# A nanobody against a thiol-disulfide isomerase from Oxalobacteraceae

The target is a thioredoxin-family thiol-disulfide isomerase from Oxalobacteraceae, possibly one domain of a larger protein. Its site is mostly helical, spanning P111 to R125 and V134 to Q138, along with A19, Q84 and I85. All structures and changes in binding are computed rather than measured.

Target: MPVLIIDNENRPQLAQILAEDGWVVACLCAAWCGSCREYQTSFTALAHRHPDTRFVWIDIEDQADLMDDLDVDNFPTLLIQRGQIVTFLGPVELDLRLAERIFLAQHTKNPAELAADAFSTAERRKWQSNGNLVLRLQNSASKMSAE

Starting nanobody: QVQLQESGGGLVQAGGSLRLSCAASGNISNVILMGWYRQAPGKERELVASIFNGTTLNYADSVKGRFTISRDNAKNTVYLQMNSLKPEDTAVYYCAAVERVTISLGLYFPAFQMYWGQGTQVTVSS

Predicted starting complex, target first:
């Protein structure tokens, strides 16, 4: 499945995947980041190996209304969700093996394990509000409707 | 709203057993996880055992084989049977519930709401 580069036209597609309890792996980057450009090819290769998961690319400056209050200090940053549950949020090095290990560590867990992990620690509980794409897509849609 | 009331804590010798109870009341129809957490002095509150969707059990590695979580659906009560207790199990134990709140817009899956009990002290003497 090709990587979905998030833009103003395709946010509903991302929202639908999450509403259906699907797996999403998002790479958070910026166009000026050389590390991100180098990583994009590896991320595309990773997406090809995992066709049951939607891989998305989010330029946080291009998508500022969606992402602007998320405290992302390092690029690339990986955000992994299944449906409403954020399973990972953190920086990754330019190492495809590390990103794949992180993904598989989440993807092989059953729903009960994912829920337990998501609420296990204060940091992981914060991910559910701070990094949750479902909430961010809804909040962004509400602001656009009000304008 | 969900209200949680714990009971069953106390002082026990190492190797002993205790059974904690957590009675849940209020609207529990959207609760996706109930569980027991513990907070040892100077540490963060951490998950010990949980029940997902009322049926699927999960345990922290440190308690596997010694602790058993169970539920009485008729009473909306969750239990933690703690056997082979160690001094390292000394903590305040909290019952918690995670509620998934759904709004009317279809695309919005609301944030989760955590509910906590008041806590019950478990002390395991050496």
């Amino acid at each position: 499945m090709p990587v979905l580069i998030i833009d103003n036209e395709n946010r509903p597609q991302l929202a639908q995947i999450l509403a259906e309890d699907g797996w999403v792996v998002a790479c958070l980057c910026a166009a000026w980041c050389g590390s991100c450009r180098e990583y994009q090819t590896s991320f595309t290769a990773l997406a090809h190996r995992h066709p049951d998961t939607r891989f998305v690319w989010i330029d946080i400056e291009d998508q500022a209304d969606l992402m602007d209050d998320l405290d992302v200090d390092n690029f690339p940053t990986l955000l992994i969700q299944r449906g409403q549950i954020v399973t990972f949020l953190g920086p990754v090095e330019l190492d495809l093996r590390l990103a794949e290990r992180i993904f598989l560590a989440q993807h092989t867990k059953n729903p009960a394990e994912l829920a337990a992990d998501a609420f296990s620690t204060a940091e992981r509980r914060k991910w559910q509000s701070n990094g949750n794409l479902v909430l961010r897509l809804q909040n962004s849609a509400s602001k656009m409707s009000a304008e | 709203q969900v209200q949680l009331q714990e009971s069953g804590g106390g002082l026990v010798q190492a190797g002993g057993s205790l059974r904690l109870s957590c009675a849940a009341s209020g609207n529990i129809s959207n609760v996706i996880l109930m569980g027991w957490y513990r907070q040892a002095p100077g540490k963060e509150r951490e998950l010990v055992a949980s029940i997902f969707n009322g049926t699927t059990l999960n345990y922290a590695d440190s308690v596997k084989g010694r602790f058993t979580i169970s539920r009485d659906n008729a009473k909306n009560t969750v239990y933690l049977q703690m056997n082979s207790l160690k001094p390292e199990d000394t903590a305040v134990y909290y019952c918690a519930a995670v509620e998934r709140v759904t709004i009317s817009l279809g695309l919005y899956f609301p944030a989760f709401q955590m509910y906590w009990g008041q806590g019950t002290q478990v002390t395991v003497s050496s």

Numbering is sequential along each chain, not by an antibody scheme. Initially, the nanobody's framework Y37 and L47 hydrogen-bond to the backbone of target F119 and S120. CDR2 covers target P111, A112, A115 and A116, while CDR3 reaches the rest of the site. Each candidate is compared with the incumbent, the best design so far.

## V to F at position 98, Y to I at 108, P to I at 110

For these CDR3 mutations, predicted binding is lower, and the starting design stays. Binder V98 had rested against target F119, while Y108 and P110 only grazed the surface. Phenylalanine may crowd F119, but the candidate has no reliable pose to show this.

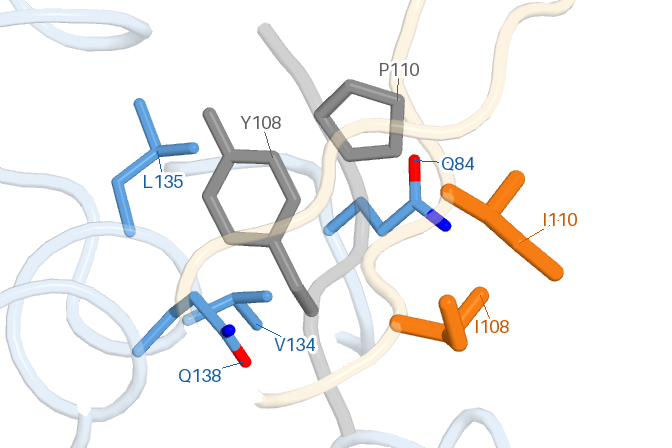
P to I at 110 and Y to I at 108, overlaid on the earlier pose near target Q84, V134, L135 and Q138, with old side chains gray, new ones orange and target residues blue. These views use one predicted model apiece and draw its polar contacts as dashes; the discussion ignores those that don't recur across predictions.

## G to R at position 106, A to I at 111

Seemingly, this candidate's computed affinity is higher, and it becomes the incumbent. In CDR3, A111 only brushed target L135, whereas isoleucine meets Q84, N132, V134 and L135. Added nonpolar burial is the likely benefit, since neither residue at 106 makes steady contact, though the mutations are not separated.

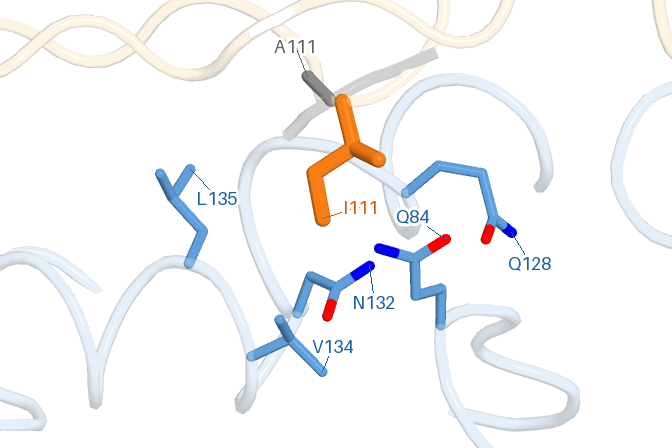
A to I at 111, beside target Q84, N132, V134 and L135.

## L to F at position 33, I to P at 111

Here the pair keeps predicted binding steady and is not adopted. In CDR1, phenylalanine adds target A115 and A116 to leucine's contact with F119. Proline surrenders isoleucine's packing, so a gain may offset a loss.

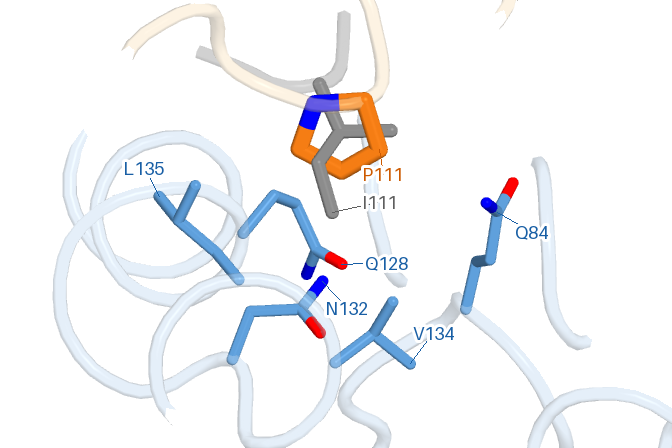
I to P at 111, near target Q128, N132 and L135.

## T to M at position 56, N to I at 58, Y to H at 108

This candidate is probably a worse binder, by prediction, and is dropped. In CDR2, methionine meets target A112 as threonine did, and isoleucine extends from A116 to A112 and E113. Histidine loses tyrosine's contact with target N139. Wider CDR2 contact does not ensure improvement.

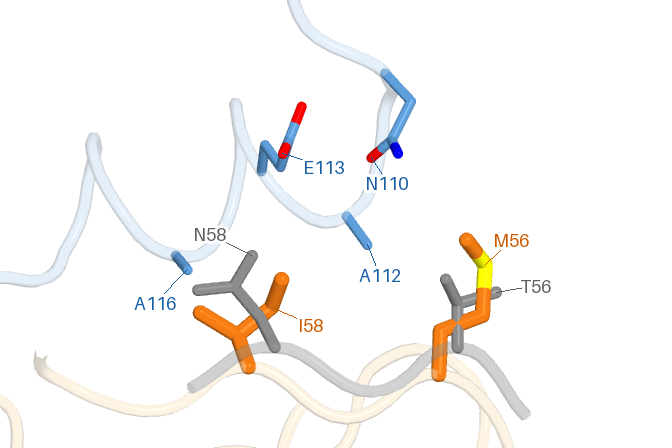
T to M at 56 and N to I at 58, by target A112, E113 and A116.

## T to D at position 56, N to V at 58, P to S at 110

This variant behaves as an improved binder in the model and takes over. Valine spans target A112, E113 and A116, while aspartate only skims A112. Serine's backbone hydrogen-bonds to target Q84, where proline had no lasting contact. The pose also shifts, bringing binder S104 to target Q138 and F109 to A15 and A19, so credit cannot be assigned.

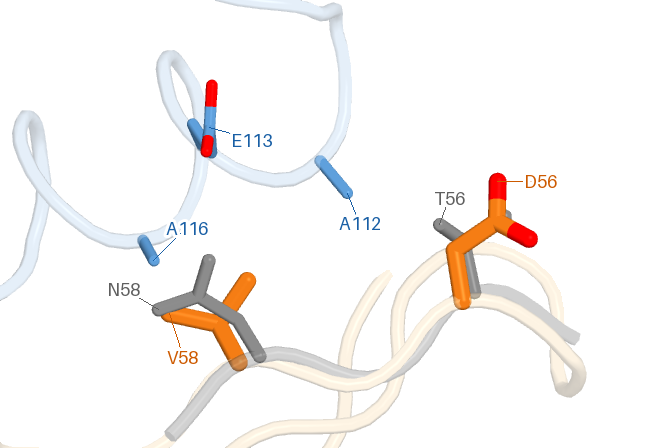
T to D at 56 and N to V at 58, by target A112, E113 and A116.

## F to L at position 109, S to T at 110

The resulting nanobody is predicted to associate more readily, and both mutations are kept. Leucine retains target A19 and V134 but releases A15, L137 and Q138. Threonine hydrogen-bonds to Q84. Binder I103 now settles against target V134, L135 and Q138, perhaps using room the ring vacates.

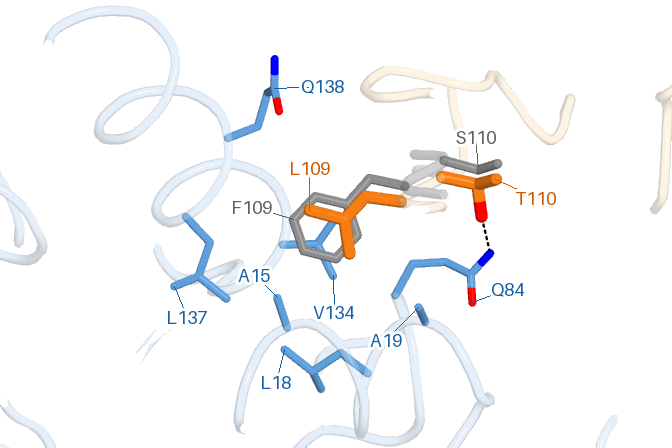
F to L at 109 and S to T at 110, among target A19, Q84, V134 and Q138.

## V to T at position 58, I to L at 111

For this pair, predicted binding is far lower, and the incumbent stands. Threonine swaps a methyl for a hydroxyl and loses target A112, while leucine, branched differently from isoleucine, nearly loses L135. Either loosened contact could be responsible.

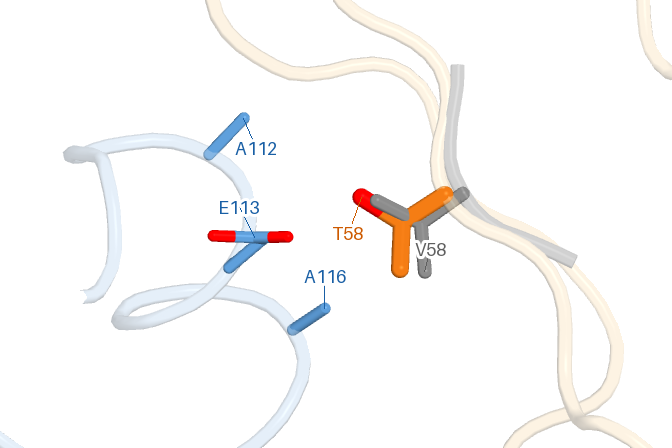
V to T at 58, near target A112 and A116.

## F to Y at position 52, I to L at 103, L to G at 105

Computed affinity appears unchanged, so nothing carries forward. In CDR2, tyrosine covers target P111, A112 and A115 as phenylalanine does. L103 keeps target L135 and Q138 but loses V134, and glycine replaces a side chain with no steady contact.

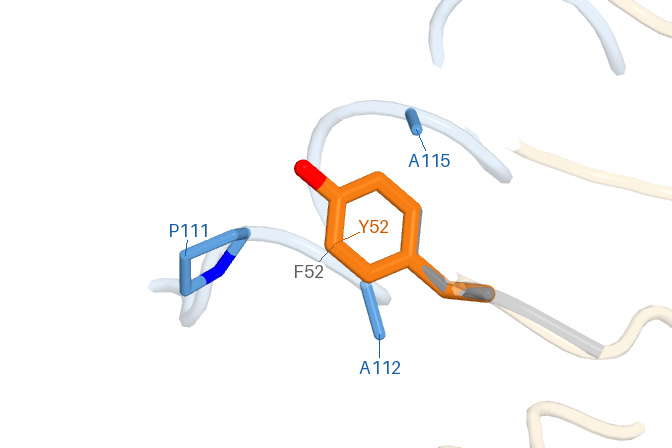
F to Y at 52, against target P111, A112 and A115.

## F to A at position 52, R to S at 100, I to T at 103

Here the mutations sharply lower predicted binding and are discarded. Alanine abandons most of the ring's footprint, and threonine loses isoleucine's hold on target V134, L135 and Q138. Position 100 is marginal either way, so lost hydrophobic packing is the likelier cause.

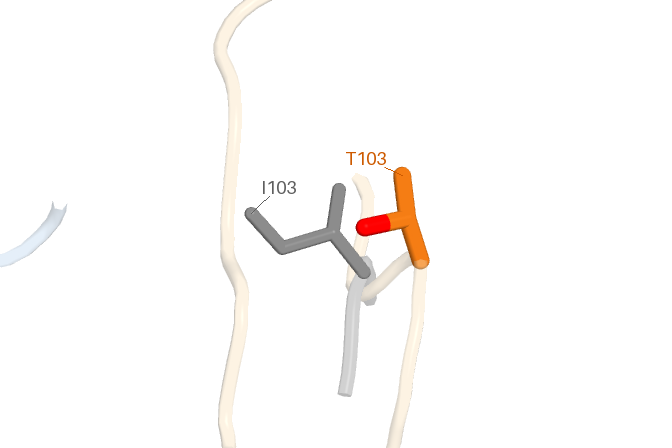
I to T at 103, with the old binder overlaid on the new pose and no target residue close enough to draw.

## Y to D at position 108, I to V at 111

The prediction is a probably neutral change, leaving the incumbent in place. Both residues at 108 merely graze target A19, which may explain why charge is tolerated. Valine, beta-branched like isoleucine, keeps target L135 and adds V134.

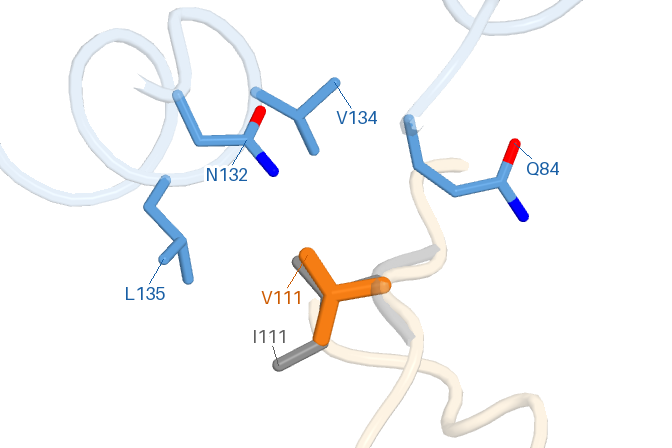
V replacing I at 111, beside target V134 and L135.

## F to Y at position 52, V to N at 58, L to F at 109

This variant is modelled as equivalent to the incumbent, which remains. Tyrosine preserves its contacts, and asparagine loses target A112, so that contact seems dispensable for position 58. F109 regains target A15, L137 and Q138 while binder I103 loses V134 and L135, suggesting that the two compete.

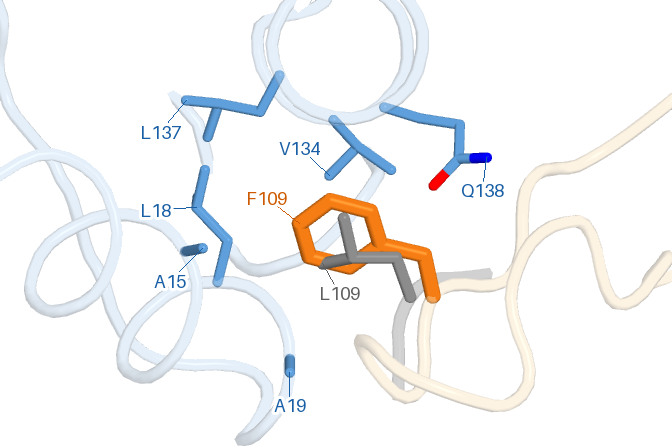
L to F at 109, among target A15, A19, V134, L137 and Q138.

## F to D at position 52, R to Y at 106

The candidate is expected to associate far less readily and is rejected. Aspartate keeps only target A112, and binder V58 loses that residue. A carboxylate probably suits this nonpolar patch poorly, although tyrosine also forfeits arginine's faint contact with target S145.

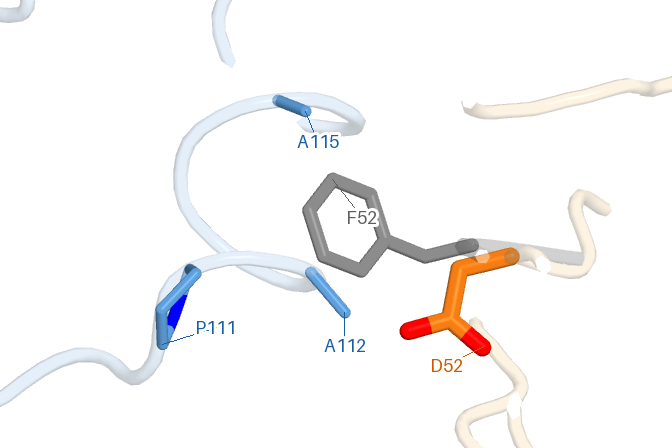
F to D at 52, by target P111, A112 and A115.

## V to I at position 58, I to N at 111

For these mutations, predicted binding is much lower, and neither is retained. Isoleucine adds target E113. Asparagine still meets target L135, but binder I103 no longer does. A polar amide may disturb this hydrophobic cluster, though I58 could also contribute.

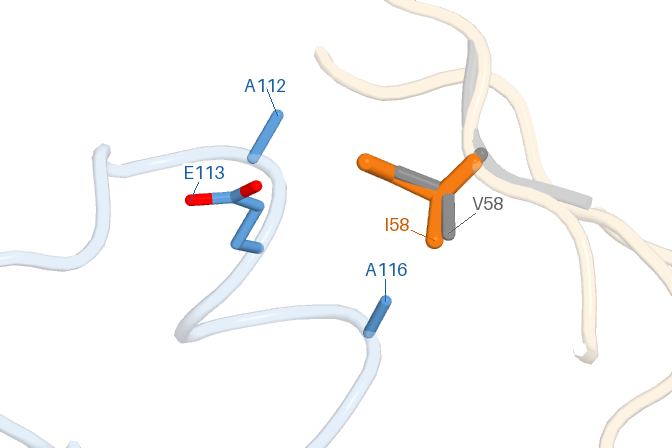
V to I at 58, against target A112, E113 and A116.

## F to Y at position 52, Y to P at 108, F to L at 112

Computed affinity seems the same, and the incumbent holds. Tyrosine matches phenylalanine's contacts, and position 108 stays peripheral. In CDR3, leucine meets target Q84, I85 and F119 as the ring did. Binder T110 loses its hydrogen bond without evident cost.

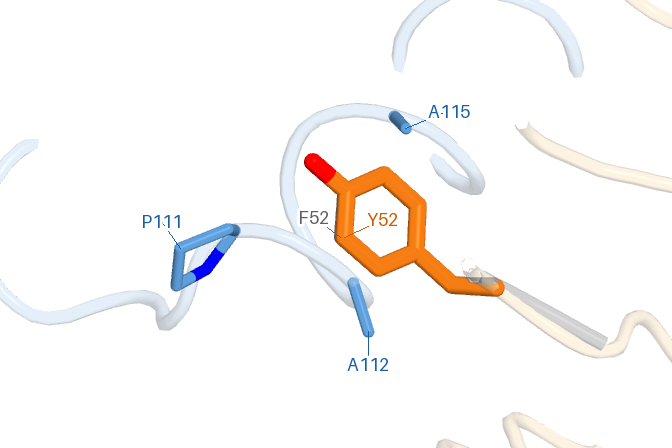
F to Y at 52, beside target P111, A112 and A115.

## Y to F at position 108, L to F at 109

Here the pair leaves predicted binding level and is set aside. F108 hardly reaches target A19. F109 again broadens its footprint as binder I103 loses target V134 and L135, an apparently even trade.

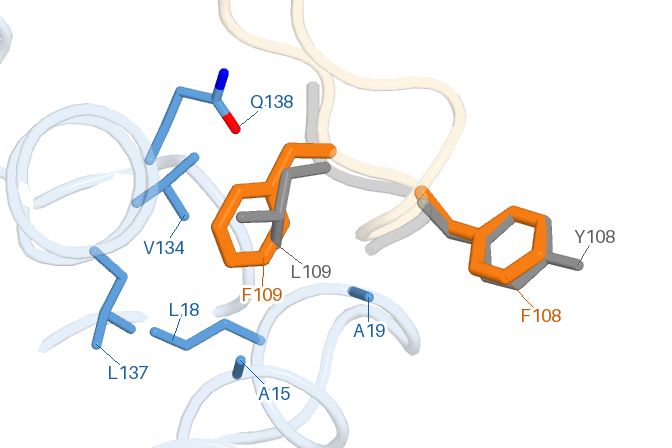
Y to F at 108 and L to F at 109, near target A15, A19, V134 and Q138.

## F to Y at position 52, I to L at 103

This change is predicted to be neutral and is not taken up. Both side chains preserve their packing partners, and L103 gives up the backbone hydrogen bond to target Q138 with no apparent penalty.

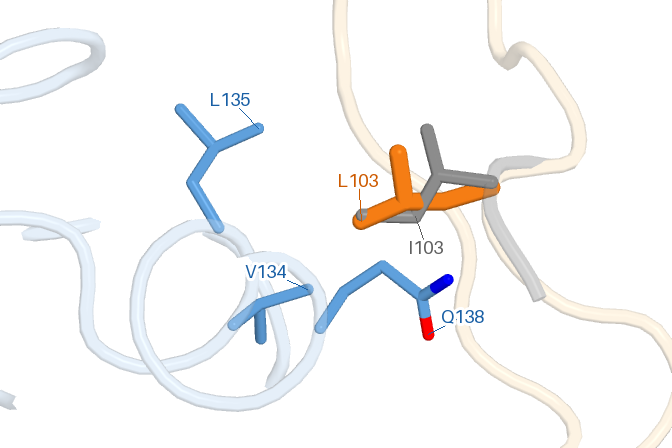
I to L at 103, against target V134, L135 and Q138.

## The final design

The best design carries D56, V58, R106, L109, T110 and I111. Its interface is modelled with confidence, and its predicted binding is far better than the start's.

Final nanobody: QVQLQESGGGLVQAGGSLRLSCAASGNISNVILMGWYRQAPGKERELVASIFNGTDLVYADSVKGRFTISRDNAKNTVYLQMNSLKPEDTAVYYCAAVERVTISLRLYLTIFQMYWGQGTQVTVSS

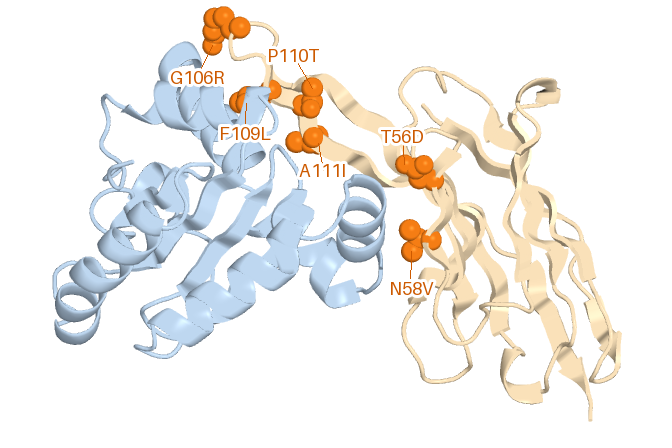
The final complex, with the target pale blue, the binder pale orange and side chains that differ from the start as orange spheres.

## What this target wants

The predictions favor covering two largely nonpolar patches. Over target P111, A112 and A115, binder position 52 suits an aromatic ring, F or Y, with valine or asparagine nearby at 58. Around target V134 and L135, they favor I or L at 103, L or F at 109, and I or V at 111.

Between the patches, binder Y37, V98 and F112 surround target F119, with leucine also tolerated at 112. Binder L47, S104 and T110 add hydrogen bonds to target S120, Q138 and Q84. Position 108 accepts varied chemistry.

The predictions caution against A or D at 52, T at 103, L or N at 111, T or I at 58, and F at 98. Each appears only alongside other mutations, so these warnings remain inferences.